Engineer: The starting design is a 120-residue nanobody against a spore coat protein from the Terrabacteria group, possibly a single domain of it.

Target: MCEKSNNTNECSCLHDLLKEIIRLQKQDNSCCNEDGCDKPYLGPTPSLVCYNTRPLNFYNCQTGALWSIEYTYNGNTSTSTVFRCENLDDCCCTCRILIDNGNNDYTATNQFFTINLNCVSAIKCQPDAYVEIC

Starting nanobody: QGQLVESGGGLVQPGGSLRLSCADAGSSGFTRAAGWYRQAPGKERELVARINAVGLLNYADFVKGRFTISRDNAKSTLYLQMNSLKPEDTAMYYCAKLIYDEDGDPYDYWGQGTRVTVSA

Backbone model:
Amino acid sequence: MCEKSNNTNECSCLHDLLKEIIRLQKQDNSCCNEDGCDKPYLGPTPSLVCYNTRPLNFYNCQTGALWSIEYTYNGNTSTSTVFRCENLDDCCCTCRILIDNGNNDYTATNQFFTINLNCVSAIKCQPDAYVEIC
Amino acid sequence: QGQLVESGGGLVQPGGSLRLSCADAGSSGFTRAAGWYRQAPGKERELVARINAVGLLNYADFVKGRFTISRDNAKSTLYLQMNSLKPEDTAMYYCAKLIYDEDGDPYDYWGQGTRVTVSA
């Protein structure tokens, strides 16, 4: 899976994984534009299952613990362990904090953090979900 | 954003049915995430059912197939059909919709609630 070489960054397999996830999340998705004359299909609306996000958990390389990040919502401080990777530059992944509403339902925040993949021991992929991104 | 107005609550016997409605006249309606919550006296407000922009549903475990959330975009109305009602369903029921502020941050916009009482 991952190969190591002298003086190389050990994040290469996580980088390749996240690059593919970001690509899949950015695919054009007509689910958001279904009700106008520009509807991309004829006849009855197809399945309402529409996914644009692979929510992720990250595990800390030093402690093995799940990364937990504070966010604010309705004036209150909460924490989340579930994120949407938005941008990747080398081993730096900029992630959007998601609010986990249970049952594979999430609310996107407009709050972000950047994680150093060299400090990540594991990434867990949650089931694909639809998250409304403004 | 105008006021959300719930209706359809009332007194019903166990095993009965009610249909709650939430109107968002003069606003964008319920094209984004929206849902029903309830609060019994002395308890925290809890999710009952939520529907997202693409129609995916999230029901609380206690619903057990008894309630159905739906919406009518033409009428800007959100519904909760409640069947097989039990005394423990007695609560104030609130509708809420997801909206975003000028900074793009999400928050819930709430109605004033409608009372449901289930008693013999």

How does it sit?

Analyst: All structures and binding effects here come from computation, not measurement. Numbering runs sequentially along each chain, not by an antibody scheme.

In the binder's CDR2, R50 forms a salt bridge with target D105 and hydrogen-bonds to target T107, N58 hydrogen-bonds to target N101 and N103, and V54 rests on target Y130. In CDR1, R32 pairs with target E132. In CDR3, L98 lies against target T107, Y100 against target C134, and both P106 and D108 meet target Y73. Each candidate is compared with the parent sequence, the best design so far.

Engineer: What does the binder mutation N58H do?

Analyst: It is predicted to bind far worse. Asparagine hydrogen-bonds to target N103 and the N101 backbone, whereas the histidine candidate has no reliable pose. The ring probably cannot reproduce that close polar fit.

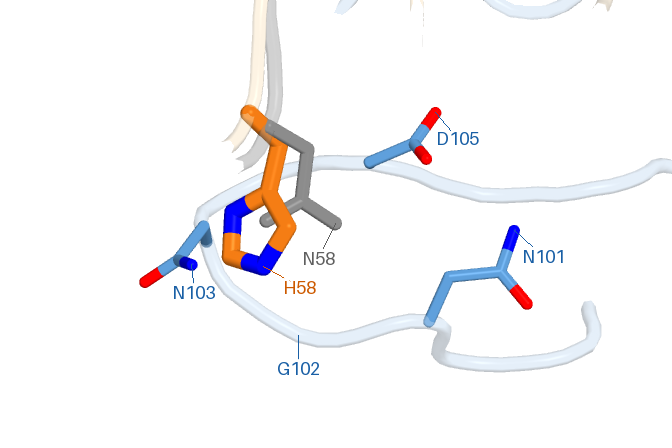
N58H is shown with the old side chain gray, the new one orange, and target N101, G102, N103 and D105 blue. The close-ups each come from a single predicted structure, whose polar contacts are dashed; some don't hold up in repeat predictions, and the text doesn't count them.

Engineer: And Y59S, next door?

Analyst: That is a predicted loss. Tyrosine only grazes target N103, yet with serine the binder's placement becomes uncertain. So faint a contact does not explain the result.

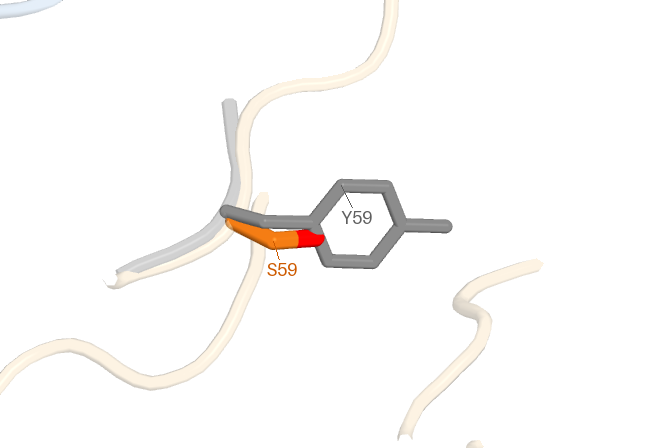
The binder's Y59S mutation is seen close up.

Engineer: How about A53I?

Analyst: The modelled interface deteriorates sharply. Alanine just reaches target Y130 and E132, and isoleucine leaves no dependable arrangement. There may be too little room for a branched side chain.

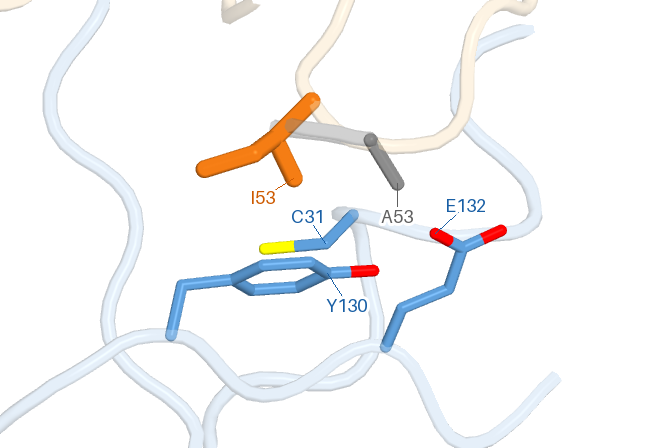
A53I appears with target C31, Y130 and E132.

Engineer: What happens with V54K?

Analyst: The candidate is predicted to bind much more weakly. Valine rests against target Y130, but with lysine no clear pose emerges. A long, charged chain probably suits that nonpolar contact poorly.

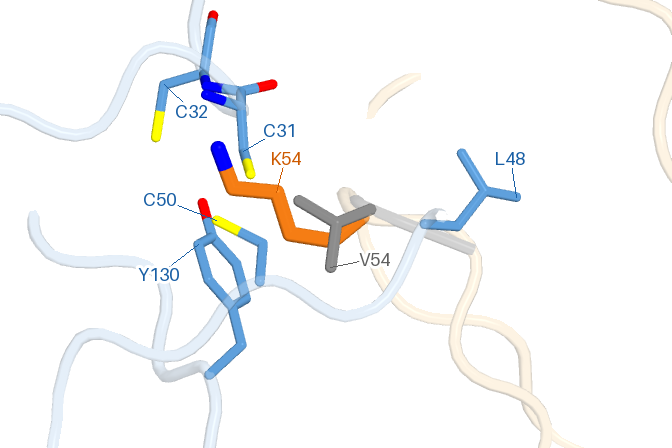
V54K is shown among target C31, C32, L48, C50 and Y130.

Engineer: In CDR3, what about L98S?

Analyst: It brings a large predicted loss. Leucine covers target T107, and with the small, polar serine the complex is poorly defined. This suggests that hydrophobic bulk matters here.

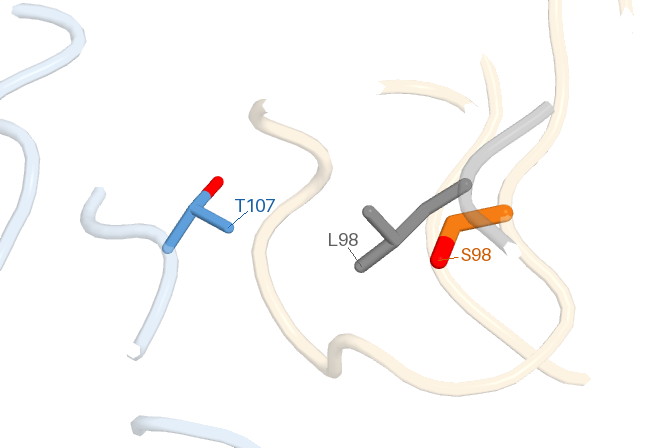
L98S is shown beside target T107.

Engineer: And L98G?

Analyst: The modelled interaction again gets far weaker. Glycine removes the side chain that meets target T107, and the binder has no settled position. Both mutations may leave a gap that leucine fills.

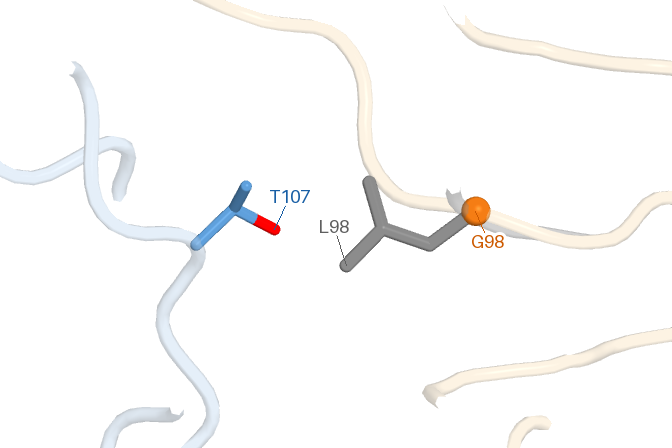
L98G is drawn with target T107.

Engineer: Suppose V54K, L56R and D105Y come together?

Analyst: That candidate is predicted to bind far worse. In the parent sequence, binder V54 meets target Y130, binder L56 has no lasting partner, and binder D105 brushes target N110. The new side chains cannot be placed reliably. V54K is damaging alone and could suffice, so the other mutations cannot be judged.

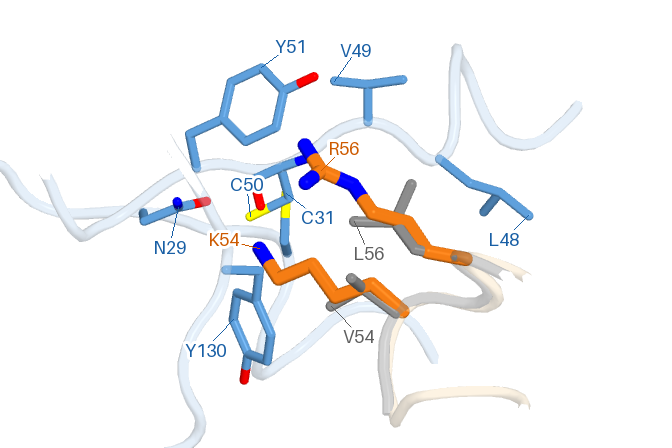
L56R and V54K appear with target residues including V49, C50 and Y130.

Engineer: What does D103Q do?

Analyst: The modelled interface improves, and this becomes the parent sequence. Binder D103 has a backbone hydrogen bond to target N110, while glutamine makes no consistent contact. The backbone of binder G104 takes over that bond. Binder Y100 also gains a hydrogen bond to the target A108 backbone, and binder R50 settles against target D105, though binder P106 leaves target T107. The benefit seems indirect, perhaps from a shift in the loop.

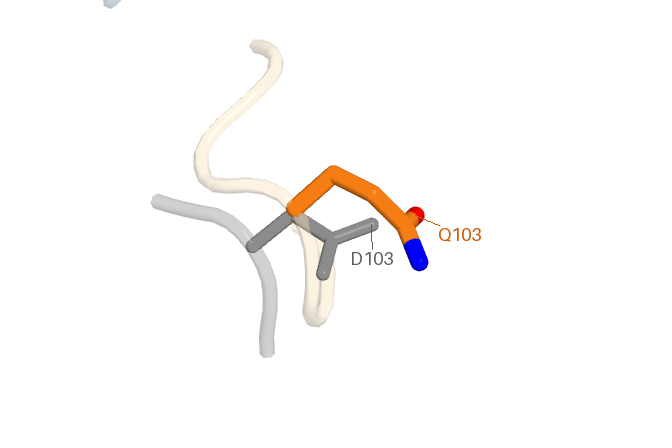
The binder's D103Q mutation is seen close up.

Engineer: How does V54I with P106A fare?

Analyst: The predicted loss is large. Valine lies against target C32 and Y130, while proline lies against target Y73 and T109 and shares a backbone hydrogen bond with target N74. The candidate has no trustworthy pose. Crowding by isoleucine or a looser loop without proline could each be responsible.

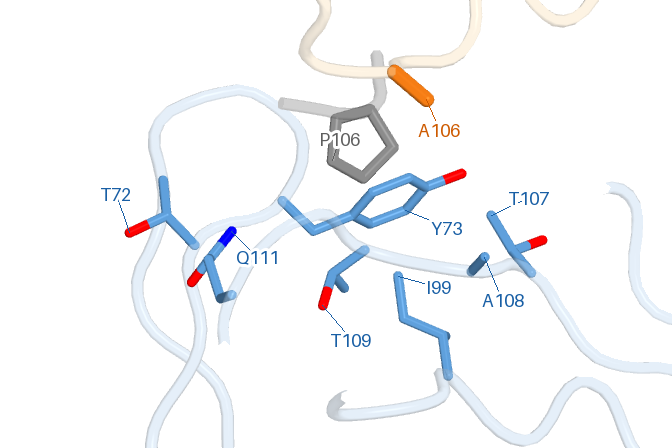
P106A is shown with target residues including Y73, T107 and T109.

Engineer: And R32S with Y59F?

Analyst: Predicted binding is essentially unchanged, so the parent sequence stays. Serine replaces arginine's salt bridge and packing at target E132 with a hydrogen bond, and phenylalanine keeps the backbone hydrogen bond that binder Y59 now makes to target N103. Neither the charge nor the hydroxyl looks essential in this pairing.

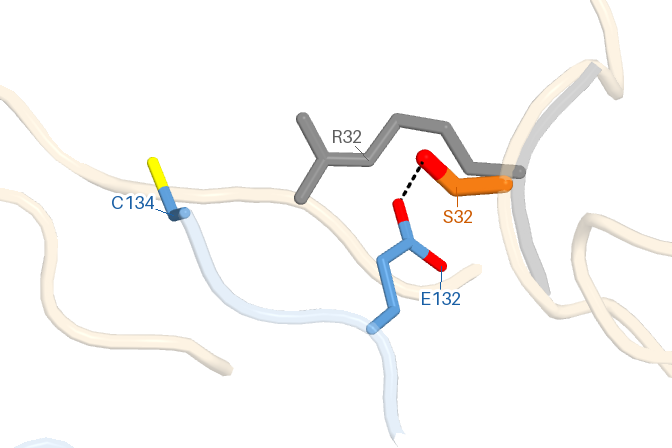
R32S appears with target E132 and C134.

Engineer: What about Y100F?

Analyst: It is predicted to bind much more weakly. Tyrosine touches target C134 and hydrogen-bonds to the target A108 backbone, while phenylalanine leaves the pose in doubt. Only a hydroxyl is removed, so that group appears to matter in this parent sequence.

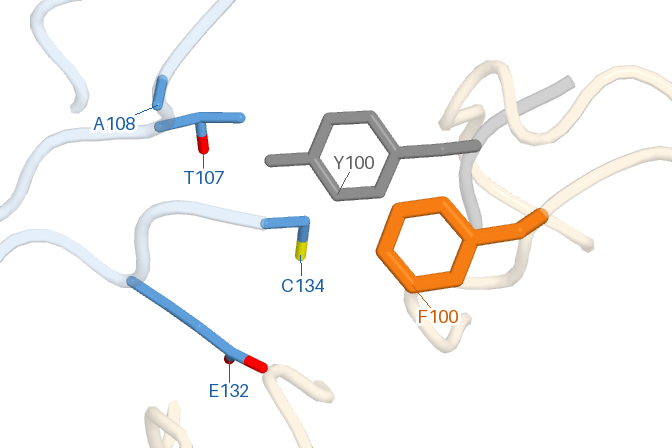
Y100F is shown with target T107, A108, E132 and C134.

Engineer: And R32P with Y100H?

Analyst: The modelled interface deteriorates greatly. The original residues engage target E132, A108 and C134, and their replacements yield no convincing complex. Proline may distort CDR1, or histidine may fit less well, but the effects cannot be separated.

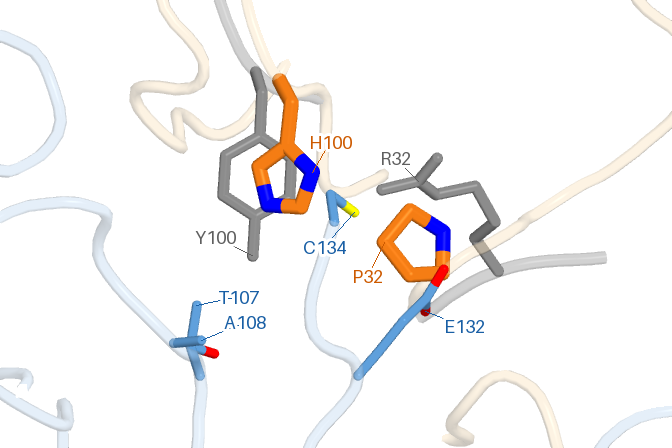
Y100H and R32P are drawn with target T107, A108, E132 and C134.

Engineer: What comes of L56K with I99L?

Analyst: The pair is predicted to bind more tightly, and both mutations enter the parent sequence. Binder L56, by now resting on target V49, becomes a lysine that hydrogen-bonds to the target N103 backbone and lies along target N104. Binder position 99 has no steady contact either way, and binder G104 loses its bond to target N110. Lysine's amine plausibly suits this asparagine-rich turn, though neither mutation is tested alone.

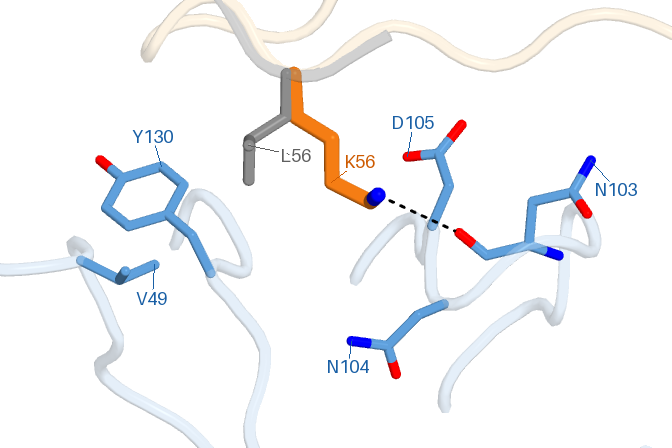
L56K appears with target V49, N103, N104, D105 and Y130.

Engineer: How about N58L?

Analyst: The modelled interaction gets weaker. Asparagine hydrogen-bonds to target N103 and D105 and to the backbone of target N101 and G102. Leucine merely skims them, and binder Y59 loses its backbone bond to target N103. Similar size apparently cannot substitute for the amide.

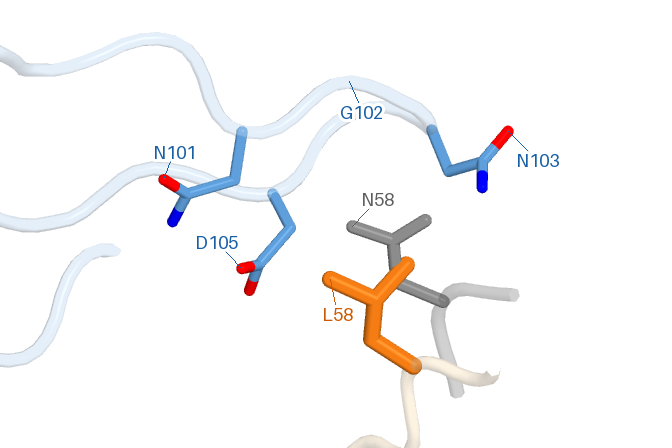
N58L is shown against target N101, G102, N103 and D105.

Engineer: And R50T?

Analyst: A large predicted loss follows. Arginine lies against target N101, forms the salt bridge with target D105 and hydrogen-bonds to target T107. With threonine, no binding position is well supported, probably because it lacks both the reach and the charge.

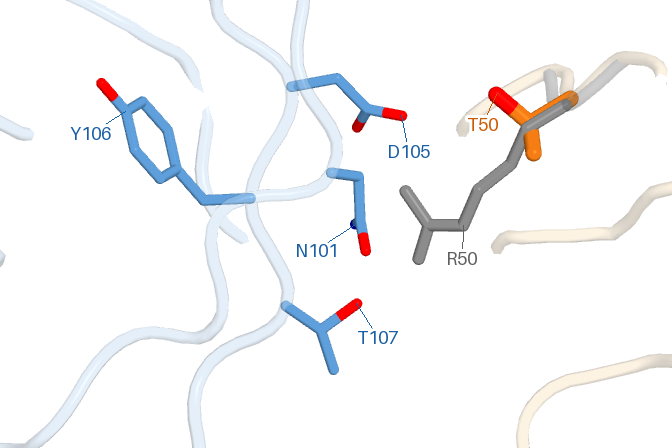
R50T is drawn with target N101, D105, Y106 and T107.

Engineer: What about T31R with Y100F?

Analyst: This candidate is predicted to bind far worse. Binder T31 has no regular partner, binder Y100 touches target C134, and the mutated complex is uncertain. Tyrosine no longer shows its bond to target A108 in this parent sequence, so the contacts offer no clear explanation.

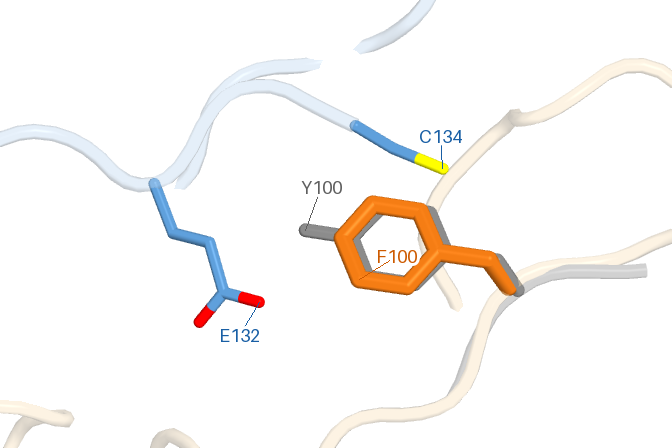
Y100F is shown near target E132 and C134.

Engineer: And Y59L, Y100F and D105I together?

Analyst: They give a predicted gain and all enter the parent sequence. Leucine keeps the backbone bond to target N103. Phenylalanine extends the ring's contact from target C134 to E132 and I133 as well, while isoleucine, like the aspartate before it, only brushes target N110. Binder L98 gains contact with target E132 and binder P106 with target N110, but binder R32 loses its salt bridge. Broader nonpolar packing may explain the gain. Since Y100F fares badly in the other candidates, its effect seems to depend on its companions, and no single mutation earns the credit.

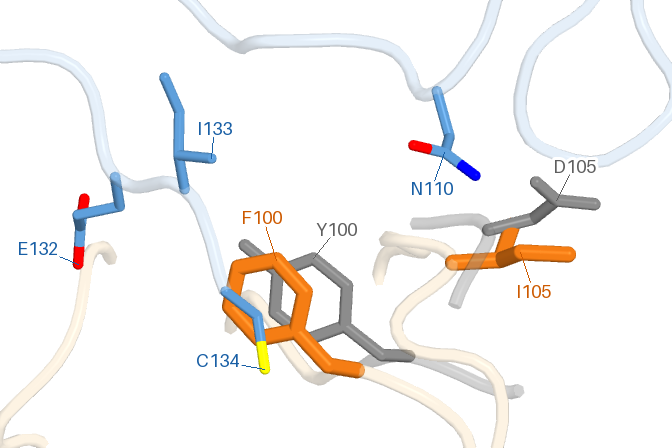
Y100F and D105I appear with target N110, E132, I133 and C134.

Engineer: Which design is best overall?

Analyst: The one carrying L56K, Y59L, I99L, Y100F, D103Q and D105I. It is predicted to bind far better than the start, with a confidently modelled interface.

Final sequence: QGQLVESGGGLVQPGGSLRLSCADAGSSGFTRAAGWYRQAPGKERELVARINAVGKLNLADFVKGRFTISRDNAKSTLYLQMNSLKPEDTAMYYCAKLLFDEQGIPYDYWGQGTRVTVSA

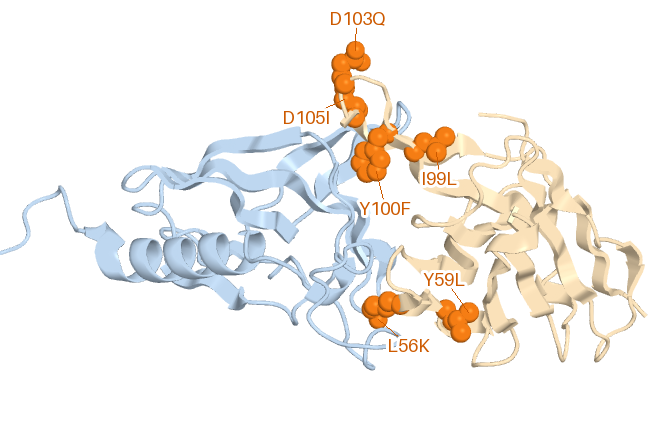
The whole final complex shows the target in pale blue and the binder in pale orange, with side chains that differ from the start as orange spheres.

Engineer: So what does this target want from a binder?

Analyst: The predictions favor polar partners for the target stretch from N101 to T107. On the binder, that means a long, positive arginine at 50 and an asparagine amide at 58, with lysine at 56 as a plausible addition.

Around target Y130 to C134, they favor close nonpolar packing from the binder: small alanine at 53, compact valine at 54, leucine at 98 and an aromatic ring at 100. Binder P106 and D108 hold the region around target Y73. Binder position 59 bonds through its backbone and accepts phenylalanine or leucine in combinations, while the salt bridge from binder R32 appears dispensable.

In the binder, they disfavor shortening R50 or L98, replacing N58, adding bulk at 53, lysine at 54 and serine at 59. Phenylalanine at 100 is favored only alongside Y59L and D105I, so those mutations are best carried together.